# Reshaping a minibinder against anti-sigma F factor

The site on anti-sigma F factor from Carboxydothermus posed a problem of mixed chemistry. Its helices displayed leucine, valine and phenylalanine close to acidic and hydroxyl-bearing side chains. A binder on such a surface has to cover the greasy parts without cutting the polar groups off from water and leaving them unpaired.

Target sequence: MKHNYFNLTIPALKENIGLVRIVVAAFAAQKDLTLPDLDDIKVAVSEAVTNSIVHGYGNNPGEIKVNGYFTEEGMYIEVIDFGKGIEREKIREKMVLDPEDEHPGLGFLFMQSLMDRVEIVPMERGTKVILFKRILKDNRTV

Starting design, a minibinder of 78 residues: SRRNLGVTAEQFAAYVMIRIAEVRAGASGEDKIVFGELYDRAAALRDDIRANGTPENDDAYMDQAVDTLRDFLLYQYQ

In silico complex, binder last:
């Protein structure tokens, strides 16, 4: 069964956060998602893109790839940068607000509260953030 | 919503306050008023958690803190 998808490559510029949000919202709207679900997706994607611009590239030039696709279970959005990346060995140190607590970053935790699954994949250069939102199947389609 | 975020709702509400304050400092006009109201909502939530928070009700408080940040970001990203 074929599922729809898109691939978007943009400069890592803050003005492109709105462009990404519009593209992802329009893509997601092809499915029967609720307005709260659409809002969650828009916010989570905007956060992921903002992280790539501000923390990945430090507001220096770079590119961001945003890929969207459907599966039988729902929608995936991937946000990919080729910047500094999330410091793999330092993730715990950056995110610890209390020496007795070992927690992931609060921005990542926030995205997890909006989406059904969030995965942060460190790469050789840069970071991939995978966002998934569950979509209930329409049993009338085959 | 059952969330295991690894931080308390009070810590997350404080985080929300910081996120809003940083953007509010550069805002003007109606935006500054809206961010002020959202900041006050986060601060009131943190104060309520300090007075009434328990391990048993932390998830409910966390939902409110998450909702506040989401509302702020939806407004900011428009």
């Amino acid at each position: 069964m074929k599922h729809n998808y898109f691939n978007l490559t943009i400069p890592a510029l803050k003005e492109n956060i709105g462009l990404v949000r519009i593209v992802v919202a329009a893509f997601a709207a092809q499915k029967d998602l609720t307005l709260p679900d659409l809002d969650d997706i828009k916010v989570a994607v905007s956060e992921a893109v903002t992280n790539s611009i501000v923390h990945g590239y430090g507001n220096n030039p770079g590119e961001i790839k945003v890929n969207g696709y459907f599966t039988e279970e729902g929608m995936y959005i991937e946000v990919i940068d080729f910047g500094k990346g999330i410091e793999r060995e330092k993730i715990r140190e950056k995110m610890v607000l209390d020496p007795e607590d070992e927690h992931p970053g609060l921005g990542f935790l926030f995205m997890q509260s909006l989406m059904d699954r969030v995965e942060i994949v460190p790469m050789e250069r840069g970071t991939k953030v995978i966002l998934f939102k569950r979509i209930l199947k329409d049993n009338r389609t085959v | 919503s059952r969330r295991n975020l690894g931080v308390t709702a009070e810590q997350f509400a404080a985080y929300v306050m910081i996120r809003i304050a940083e953007v509010r400092a550069g805002a003007s006009g109606e935006d500054k008023i809206v961010f002020g109201e959202l900041y006050d909502r986060a601060a009131a939530l943190r104060d309520d958690i300090r007075a009434n928070g328990t391990p048993e009700n932390d998830d409910a408080y966390m939902d409110q803190a998450v909702d506040t940040l989401r509302d702020f970001l939806l407004y900011q990203y428009q």

All structures and binding effects described here were inferred by computation, and none was observed in an experiment.

The starting binder met the target through its N-terminal loop and helices 1 and 3. Each variant was built on the best design so far, called the incumbent, and compared with it.

## Q11Y/F12I

Both changes fell in binder helix 1, where Gln11 had no lasting contact and Phe12 lay against target Phe110. The result was a predicted loss, and the starting design remained the incumbent.

The variant could not be placed reliably on the target. Isoleucine may have been a poor substitute for a ring resting on another ring, but the new tyrosine could also have contributed.

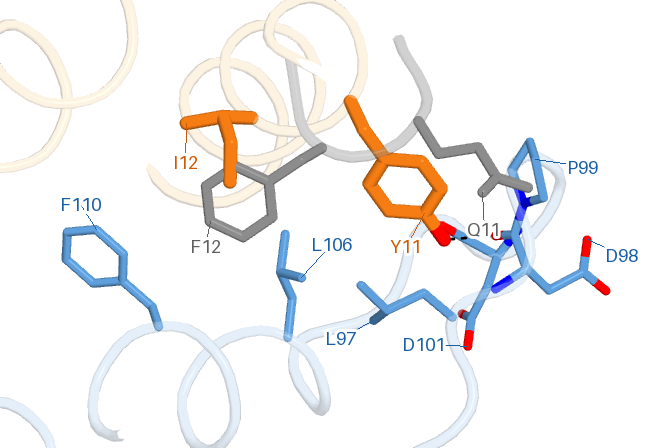
Q11Y/F12I near target Leu97, Pro99, Leu106 and Phe110, with old side chains in gray, new ones in orange and target residues in blue. Dashes in these pictures mark polar contacts in a single prediction; the text counts only contacts that most of the models share.

## D71Q/Q78S

Binder Asp71, in helix 3, had no regular partner on the target, and the terminal Gln78 only grazed target Arg21. Predicted binding was essentially unchanged, and the changes were not kept.

Neither new residue engaged the target, which suggested that both positions lay outside the working interface.

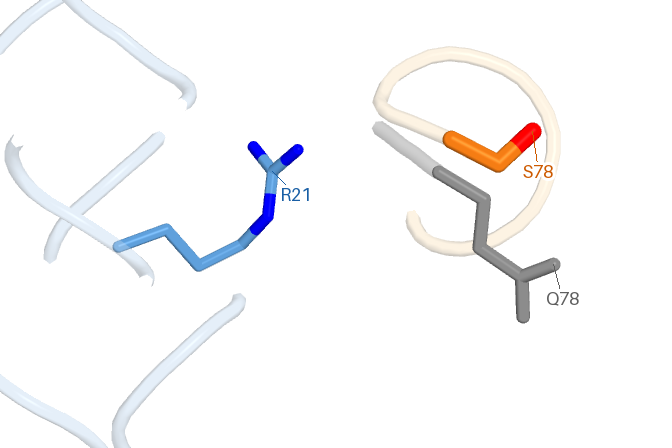
Q78S beside target Arg21.

## R19F

Arg19, in binder helix 1, formed a salt bridge with target Glu47. Replacing it with phenylalanine brought a large predicted gain and a new incumbent.

Phe19 settled against target Phe110, and the binder shifted. Binder Leu5 reached target Gln112 and Ser113, and binder Phe12 reached target Leu109. Meanwhile, binder Val7 left target Leu106, and binder Val66 and Leu73 left target Phe110. The benefit may have come from this new seating as much as from the ring itself.

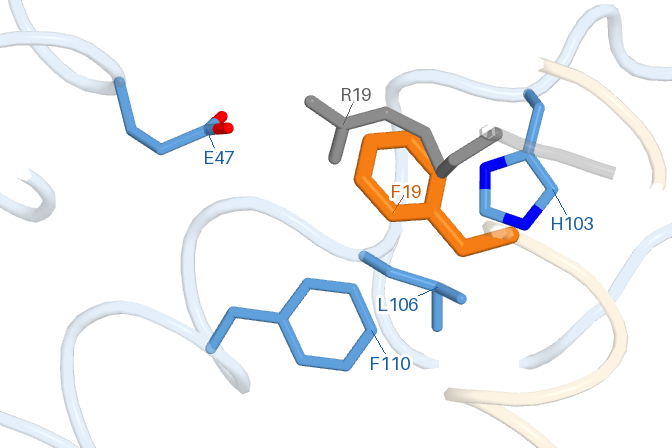
R19F with target Glu47, His103, Leu106 and Phe110.

## V7M/L73I

Val7, in the binder's opening loop, brushed target Leu109, while Leu73 in helix 3 rested on target Val43. A large predicted loss followed, and the incumbent stood.

No dependable complex emerged. Isoleucine branches closer to the backbone than leucine and may have fitted the helical contact poorly, although its effect could not be separated from the methionine's.

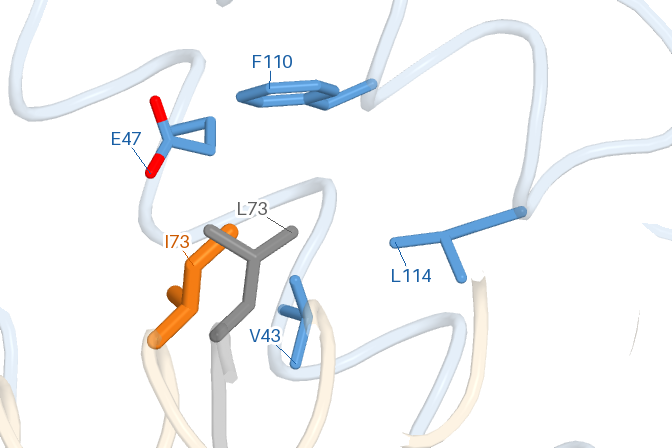
L73I among target Val43, Glu47, Phe110 and Leu114.

## V16L/Y39W

Binder Val16, in helix 1, sat against target Phe110, whereas Tyr39 in helix 2 had no persistent target contact. This pair produced a predicted gain and was carried forward.

Leu16 only skimmed Phe110, and Trp39 stayed out of the interface. Elsewhere, binder Tyr15 exchanged target Phe110 for Pro99, and binder Leu69 picked up target Leu114. The new side chains' own contacts did not explain the gain. One or both may have adjusted the packing between the binder's helices.

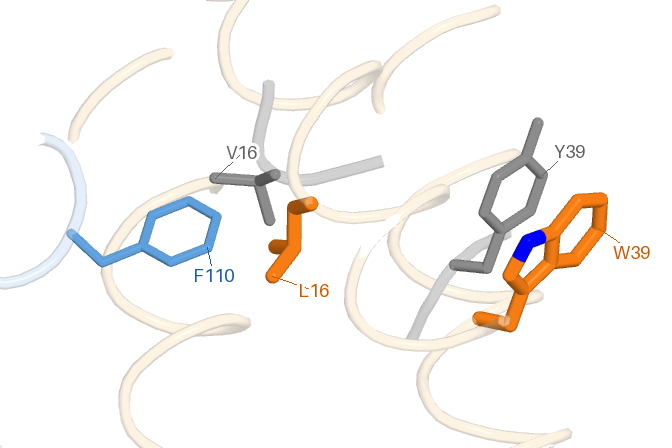
V16L/Y39W, shown with target Phe110.

## V66H/L69K

In binder helix 3, Val66 touched target Ser113, and Leu69 lay across target Phe110 and Leu114. The variant suffered a large predicted loss and was set aside.

Its position on the target was uncertain. Burying a charged lysine against hydrophobic residues would be costly, making that a plausible cause, though the bulkier histidine might also have interfered.

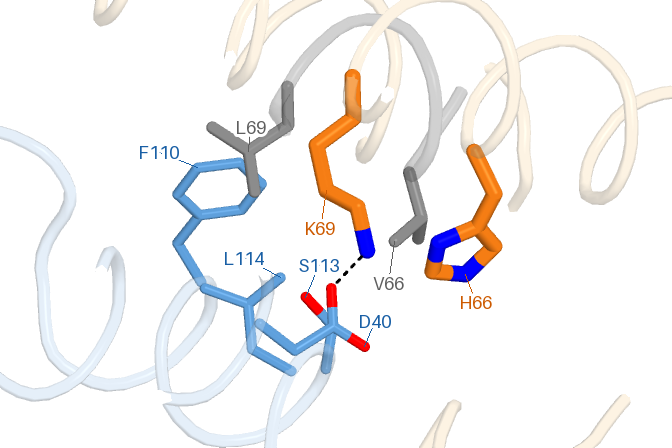
V66H/L69K near target Asp40, Phe110, Ser113 and Leu114.

## Y15F/Y77W

Binder Tyr15, in helix 1, contacted target Leu97, Pro99 and Leu106. Binder Tyr77, at the end of helix 3, nestled against target Ile17, Ser46 and Glu47, with hydrogen bonds to Glu47 and Thr50 and a backbone hydrogen bond to Arg21. Changing both tyrosines caused a large predicted loss, leaving the incumbent in place.

Phe15 touched target Leu106 and Leu109 but no longer Leu97 or Pro99. Trp77 kept the backbone bond and lay on target Val43, Ser46 and Glu47, but lost Ile17 and the hydrogen bonds to Glu47 and Thr50. Binder Arg3 also stopped packing against target Ser113. Aromatic bulk alone seemed insufficient at one or both positions.

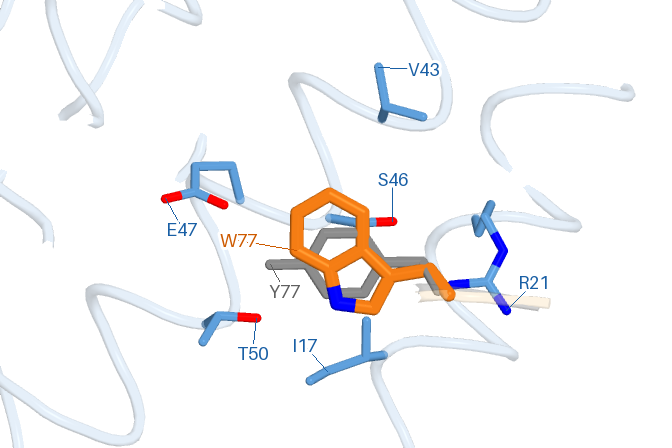
Y77W with target Ile17, Arg21, Val43, Ser46, Glu47 and Thr50.

## Y15Q/R70K

This variant replaced binder Tyr15, on target Leu97, Pro99 and Leu106, together with Arg70 of helix 3, which lay along target Asp39 and Asp40 and formed a salt bridge with the latter. The predicted loss was large, and neither change was retained.

Gln15 reached only Leu97. Lys70 preserved the salt bridge and the Asp39 contact and added a hydrogen bond to the backbone of target Pro36, while binder Leu69 lost target Leu114. Because the charge pairing survived, the missing ring was the likelier cause, though lysine was not tested alone.

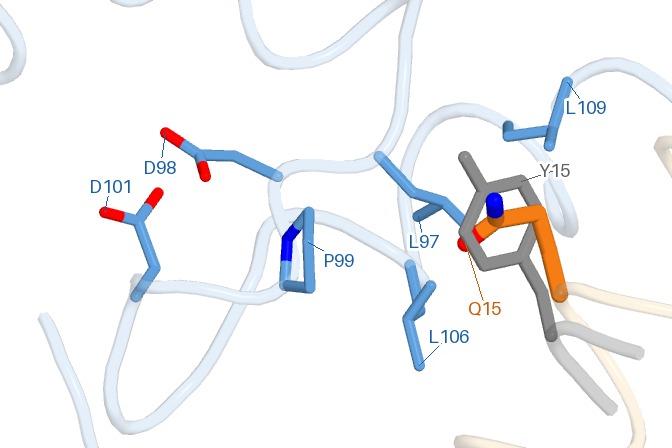
Y15Q near target Leu97, Pro99, Leu106 and Leu109.

## Q11V/Y15F

In binder helix 1, Gln11 still had no stable partner, and Tyr15 still covered target Leu97, Pro99 and Leu106. The changes led to a large predicted loss and were discarded.

Val11 made no lasting contact, while Phe15 kept the tyrosine's partners and added target His103, so the contacts offered no explanation. Every variant lacking Tyr15 had fared badly, hinting that its hydroxyl mattered, but each had carried a second change. Here valine, which favors helices less than glutamine does, could have been responsible.

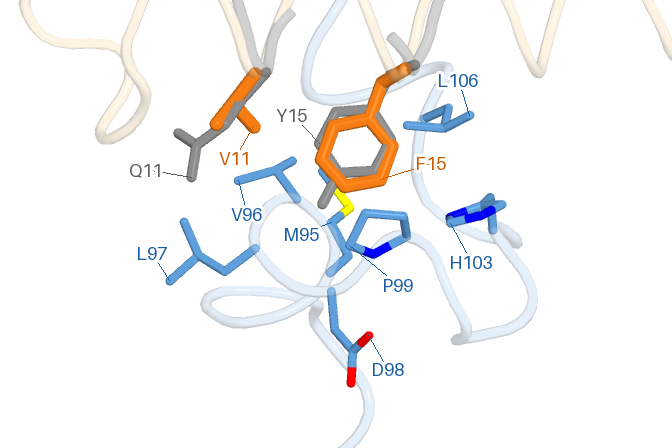
Q11V/Y15F beside target Met95, Leu97, Pro99, His103 and Leu106.

## Y77H

Binder Tyr77, which spanned target Ile17, Arg21, Ser46, Glu47 and Thr50, was changed on its own. Histidine gave a predicted loss, so tyrosine stayed.

His77 retained the contacts with Arg21, Ser46 and Glu47 but reached neither Ile17 nor Thr50. Binder Arg70 also lost its packing against target Asp40. Taken with the tryptophan variant, this suggested that the pocket suited tyrosine's combination of length and a polar tip.

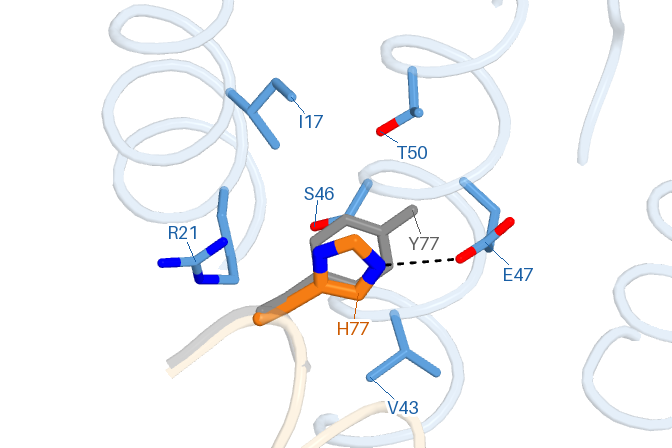
Y77H among target Ile17, Arg21, Ser46, Glu47 and Thr50.

## F19R/E22S

In binder helix 1, Phe19 leaned on target Phe110, and Glu22 had no sustained contact. Restoring arginine at 19 while placing serine at 22 yielded a large predicted gain, and this variant became the incumbent.

Arg19 now both paired with target Glu47 and lay against Phe110, whereas at the start it had made only the salt bridge. Ser22 lightly touched target Pro99. Binder Tyr15 moved from target Pro99 to Met95, and binder Ile18 gained target Leu97.

Since removing arginine had helped earlier, its value apparently depended on its surroundings, which now included Leu16 and Trp39. Glu22, about a helical turn away, might also have competed for the arginine or been repelled by the target's acidic groups. Neither change could be credited alone.

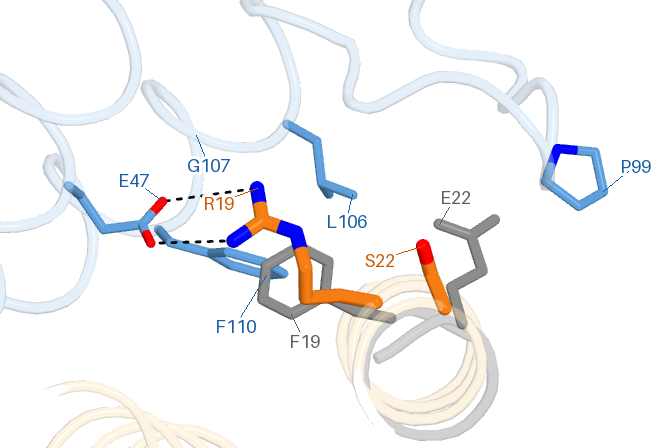
F19R/E22S with target Glu47, Pro99, Leu106, Gly107 and Phe110.

## V7Y/L16V

Binder Val7 and Leu16 made only glancing contacts, with target Leu109 and Phe110 respectively. The outcome was a predicted loss, and the incumbent held.

Tyr7 lay against target Met95, Gly105, Leu106 and Leu109 and hydrogen-bonded to the backbone of Ile91, while Val16 had no steady partner. The binder shifted, bringing its Met62, Val66 and Arg70 onto target Leu109, Phe110 and Leu114 respectively. However, binder Arg3 lost its hold on target Ser113, and binder Leu5 left target Gln112. The added contacts may not have repaid the displaced loop, or reversing V16L may itself have been costly.

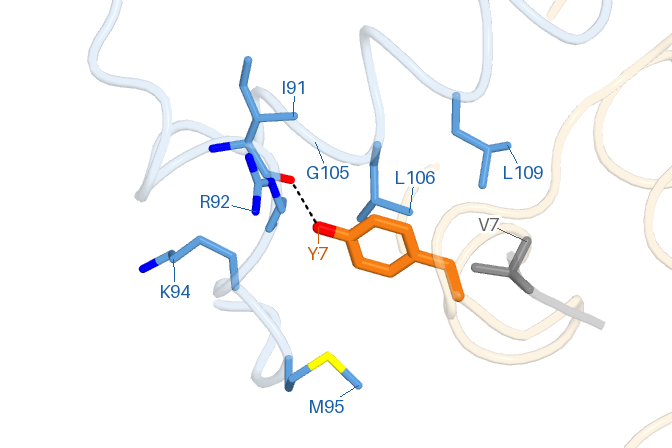
V7Y near target Ile91, Met95, Gly105, Leu106 and Leu109.

## L16E

Binder Leu16, at the fringe of target Phe110, became glutamate. Predicted binding stayed about level, and leucine was retained.

Glu16 rested against Phe110, while binder Ile18 lost target Leu97 and binder Val66 lost target Ser113. The position was probably exposed enough for the carboxylate to remain in water.

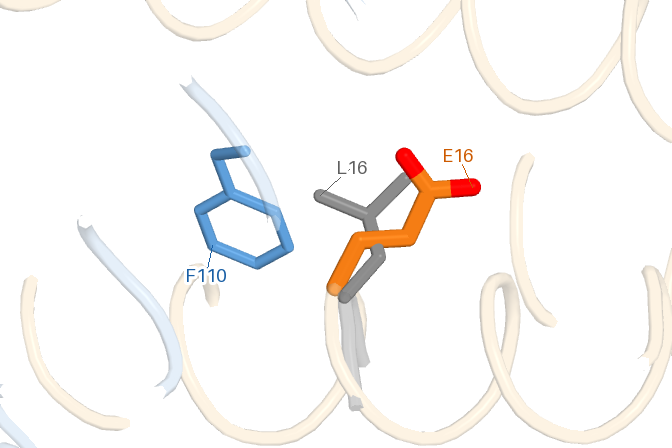
L16E beside target Phe110.

## L16Y

The same binder leucine, with its faint contact to target Phe110, was next replaced by tyrosine. This registered as a predicted loss and was not adopted.

Tyr16 packed against Phe110 and binder Ile18 reached target Pro99, but binder Leu69 came away from target Leu114. The rigid ring may have crowded a spot that accommodated the more flexible leucine and glutamate.

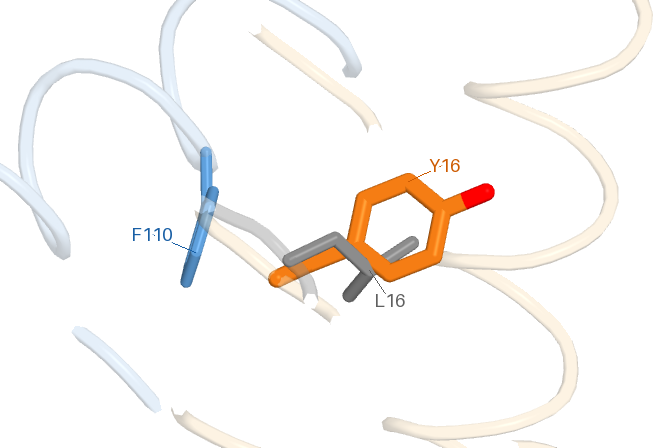
L16Y beside target Phe110.

## V7M/R19I

Binder Val7 grazed target Leu109, and binder Arg19 engaged both target Glu47 and Phe110. With a large predicted loss, the variant did not displace the incumbent.

Met7 contacted target Leu97 and Leu109, and Ile19 contacted target Leu106 and Phe110, without a salt bridge. Binder Asn4 gained a backbone hydrogen bond to target Gln112, and binder Leu73 regained Phe110. Along helix 1, however, Phe12, Tyr15 and Ile18 lost target Phe110, Met95 and Leu97 respectively. Isoleucine may have lacked the reach of arginine or phenylalanine, but V7M had also appeared in an earlier large predicted loss and remained suspect.

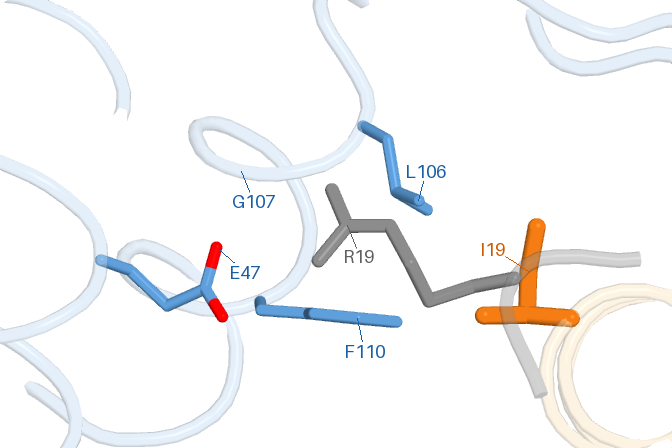
R19I with target Glu47, Leu106, Gly107 and Phe110.

## L16R/R70V

Binder Leu16 skimmed target Phe110, while binder Arg70 lay over target Asp39 and formed its salt bridge with Asp40. These changes ended in a large predicted loss and were dropped.

The model gave no trustworthy arrangement of the complex. Valine could not pair with Asp40 as arginine and lysine had, which was a likely cost, although arginine at 16 might have added another.

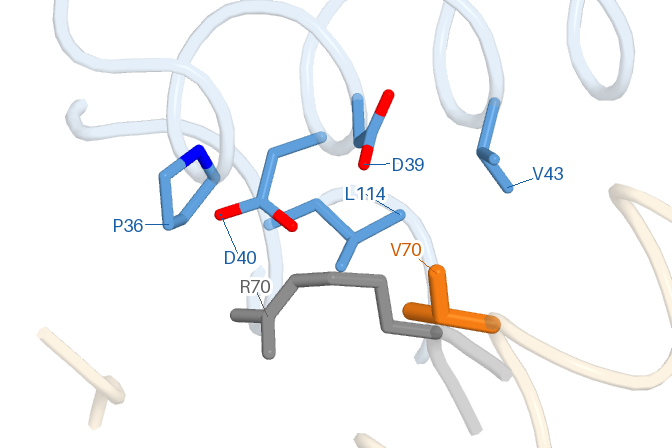
R70V near target Pro36, Asp39, Asp40, Val43 and Leu114.

## The final design

The best design was the incumbent established by F19R/E22S, which showed a large predicted gain over the start and a confidently modelled interface. It carried V16L/E22S/Y39W, with position 19 back at arginine.

Final sequence: SRRNLGVTAEQFAAYLMIRIASVRAGASGEDKIVFGELWDRAAALRDDIRANGTPENDDAYMDQAVDTLRDFLLYQYQ

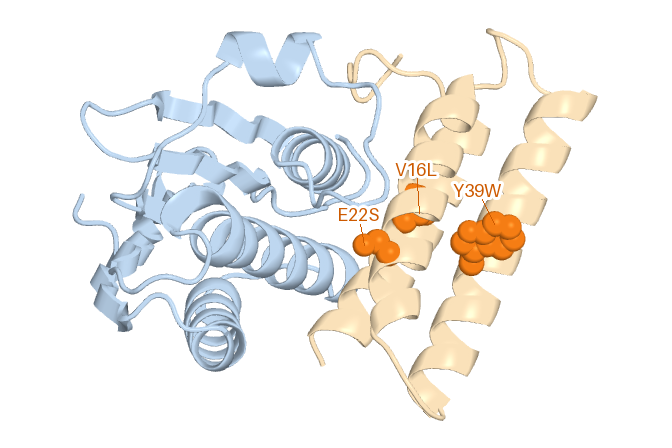
The whole final complex, with the target in pale blue, the binder in pale orange and side chains that differ from the start as orange spheres.

## What this target wanted from a binder

The predictions favored hydrophobic cover around target Leu109, Phe110 and Leu114, supplied by binder Leu5, Phe12 and Leu69, with binder Arg3 and Val66 against target Ser113. Binder Tyr15 and Ile18 extended that cover to the target loop around Leu97, while binder Leu73 and Leu74 covered target Val43.

On the polar side, they favored long side chains that could both pack and pair: binder Arg70 at target Asp40, binder Tyr77 at target Glu47 and Thr50, and binder Arg19 between target Glu47 and Phe110. Arginine at 19 was preferred in the design containing Ser22, whereas phenylalanine had done better in the starting one. The lasting changes all lay at the edge of the interface or outside it.

The predictions argued against histidine at binder position 77 and tyrosine at 16. Less directly, because the changes came in pairs, they also argued against replacing Tyr15, enlarging Val7, putting a charge at 69, or placing β-branched residues at 12, 19, 70 or 73. Extra contacts did not reliably improve predicted binding when existing ones were given up to make them.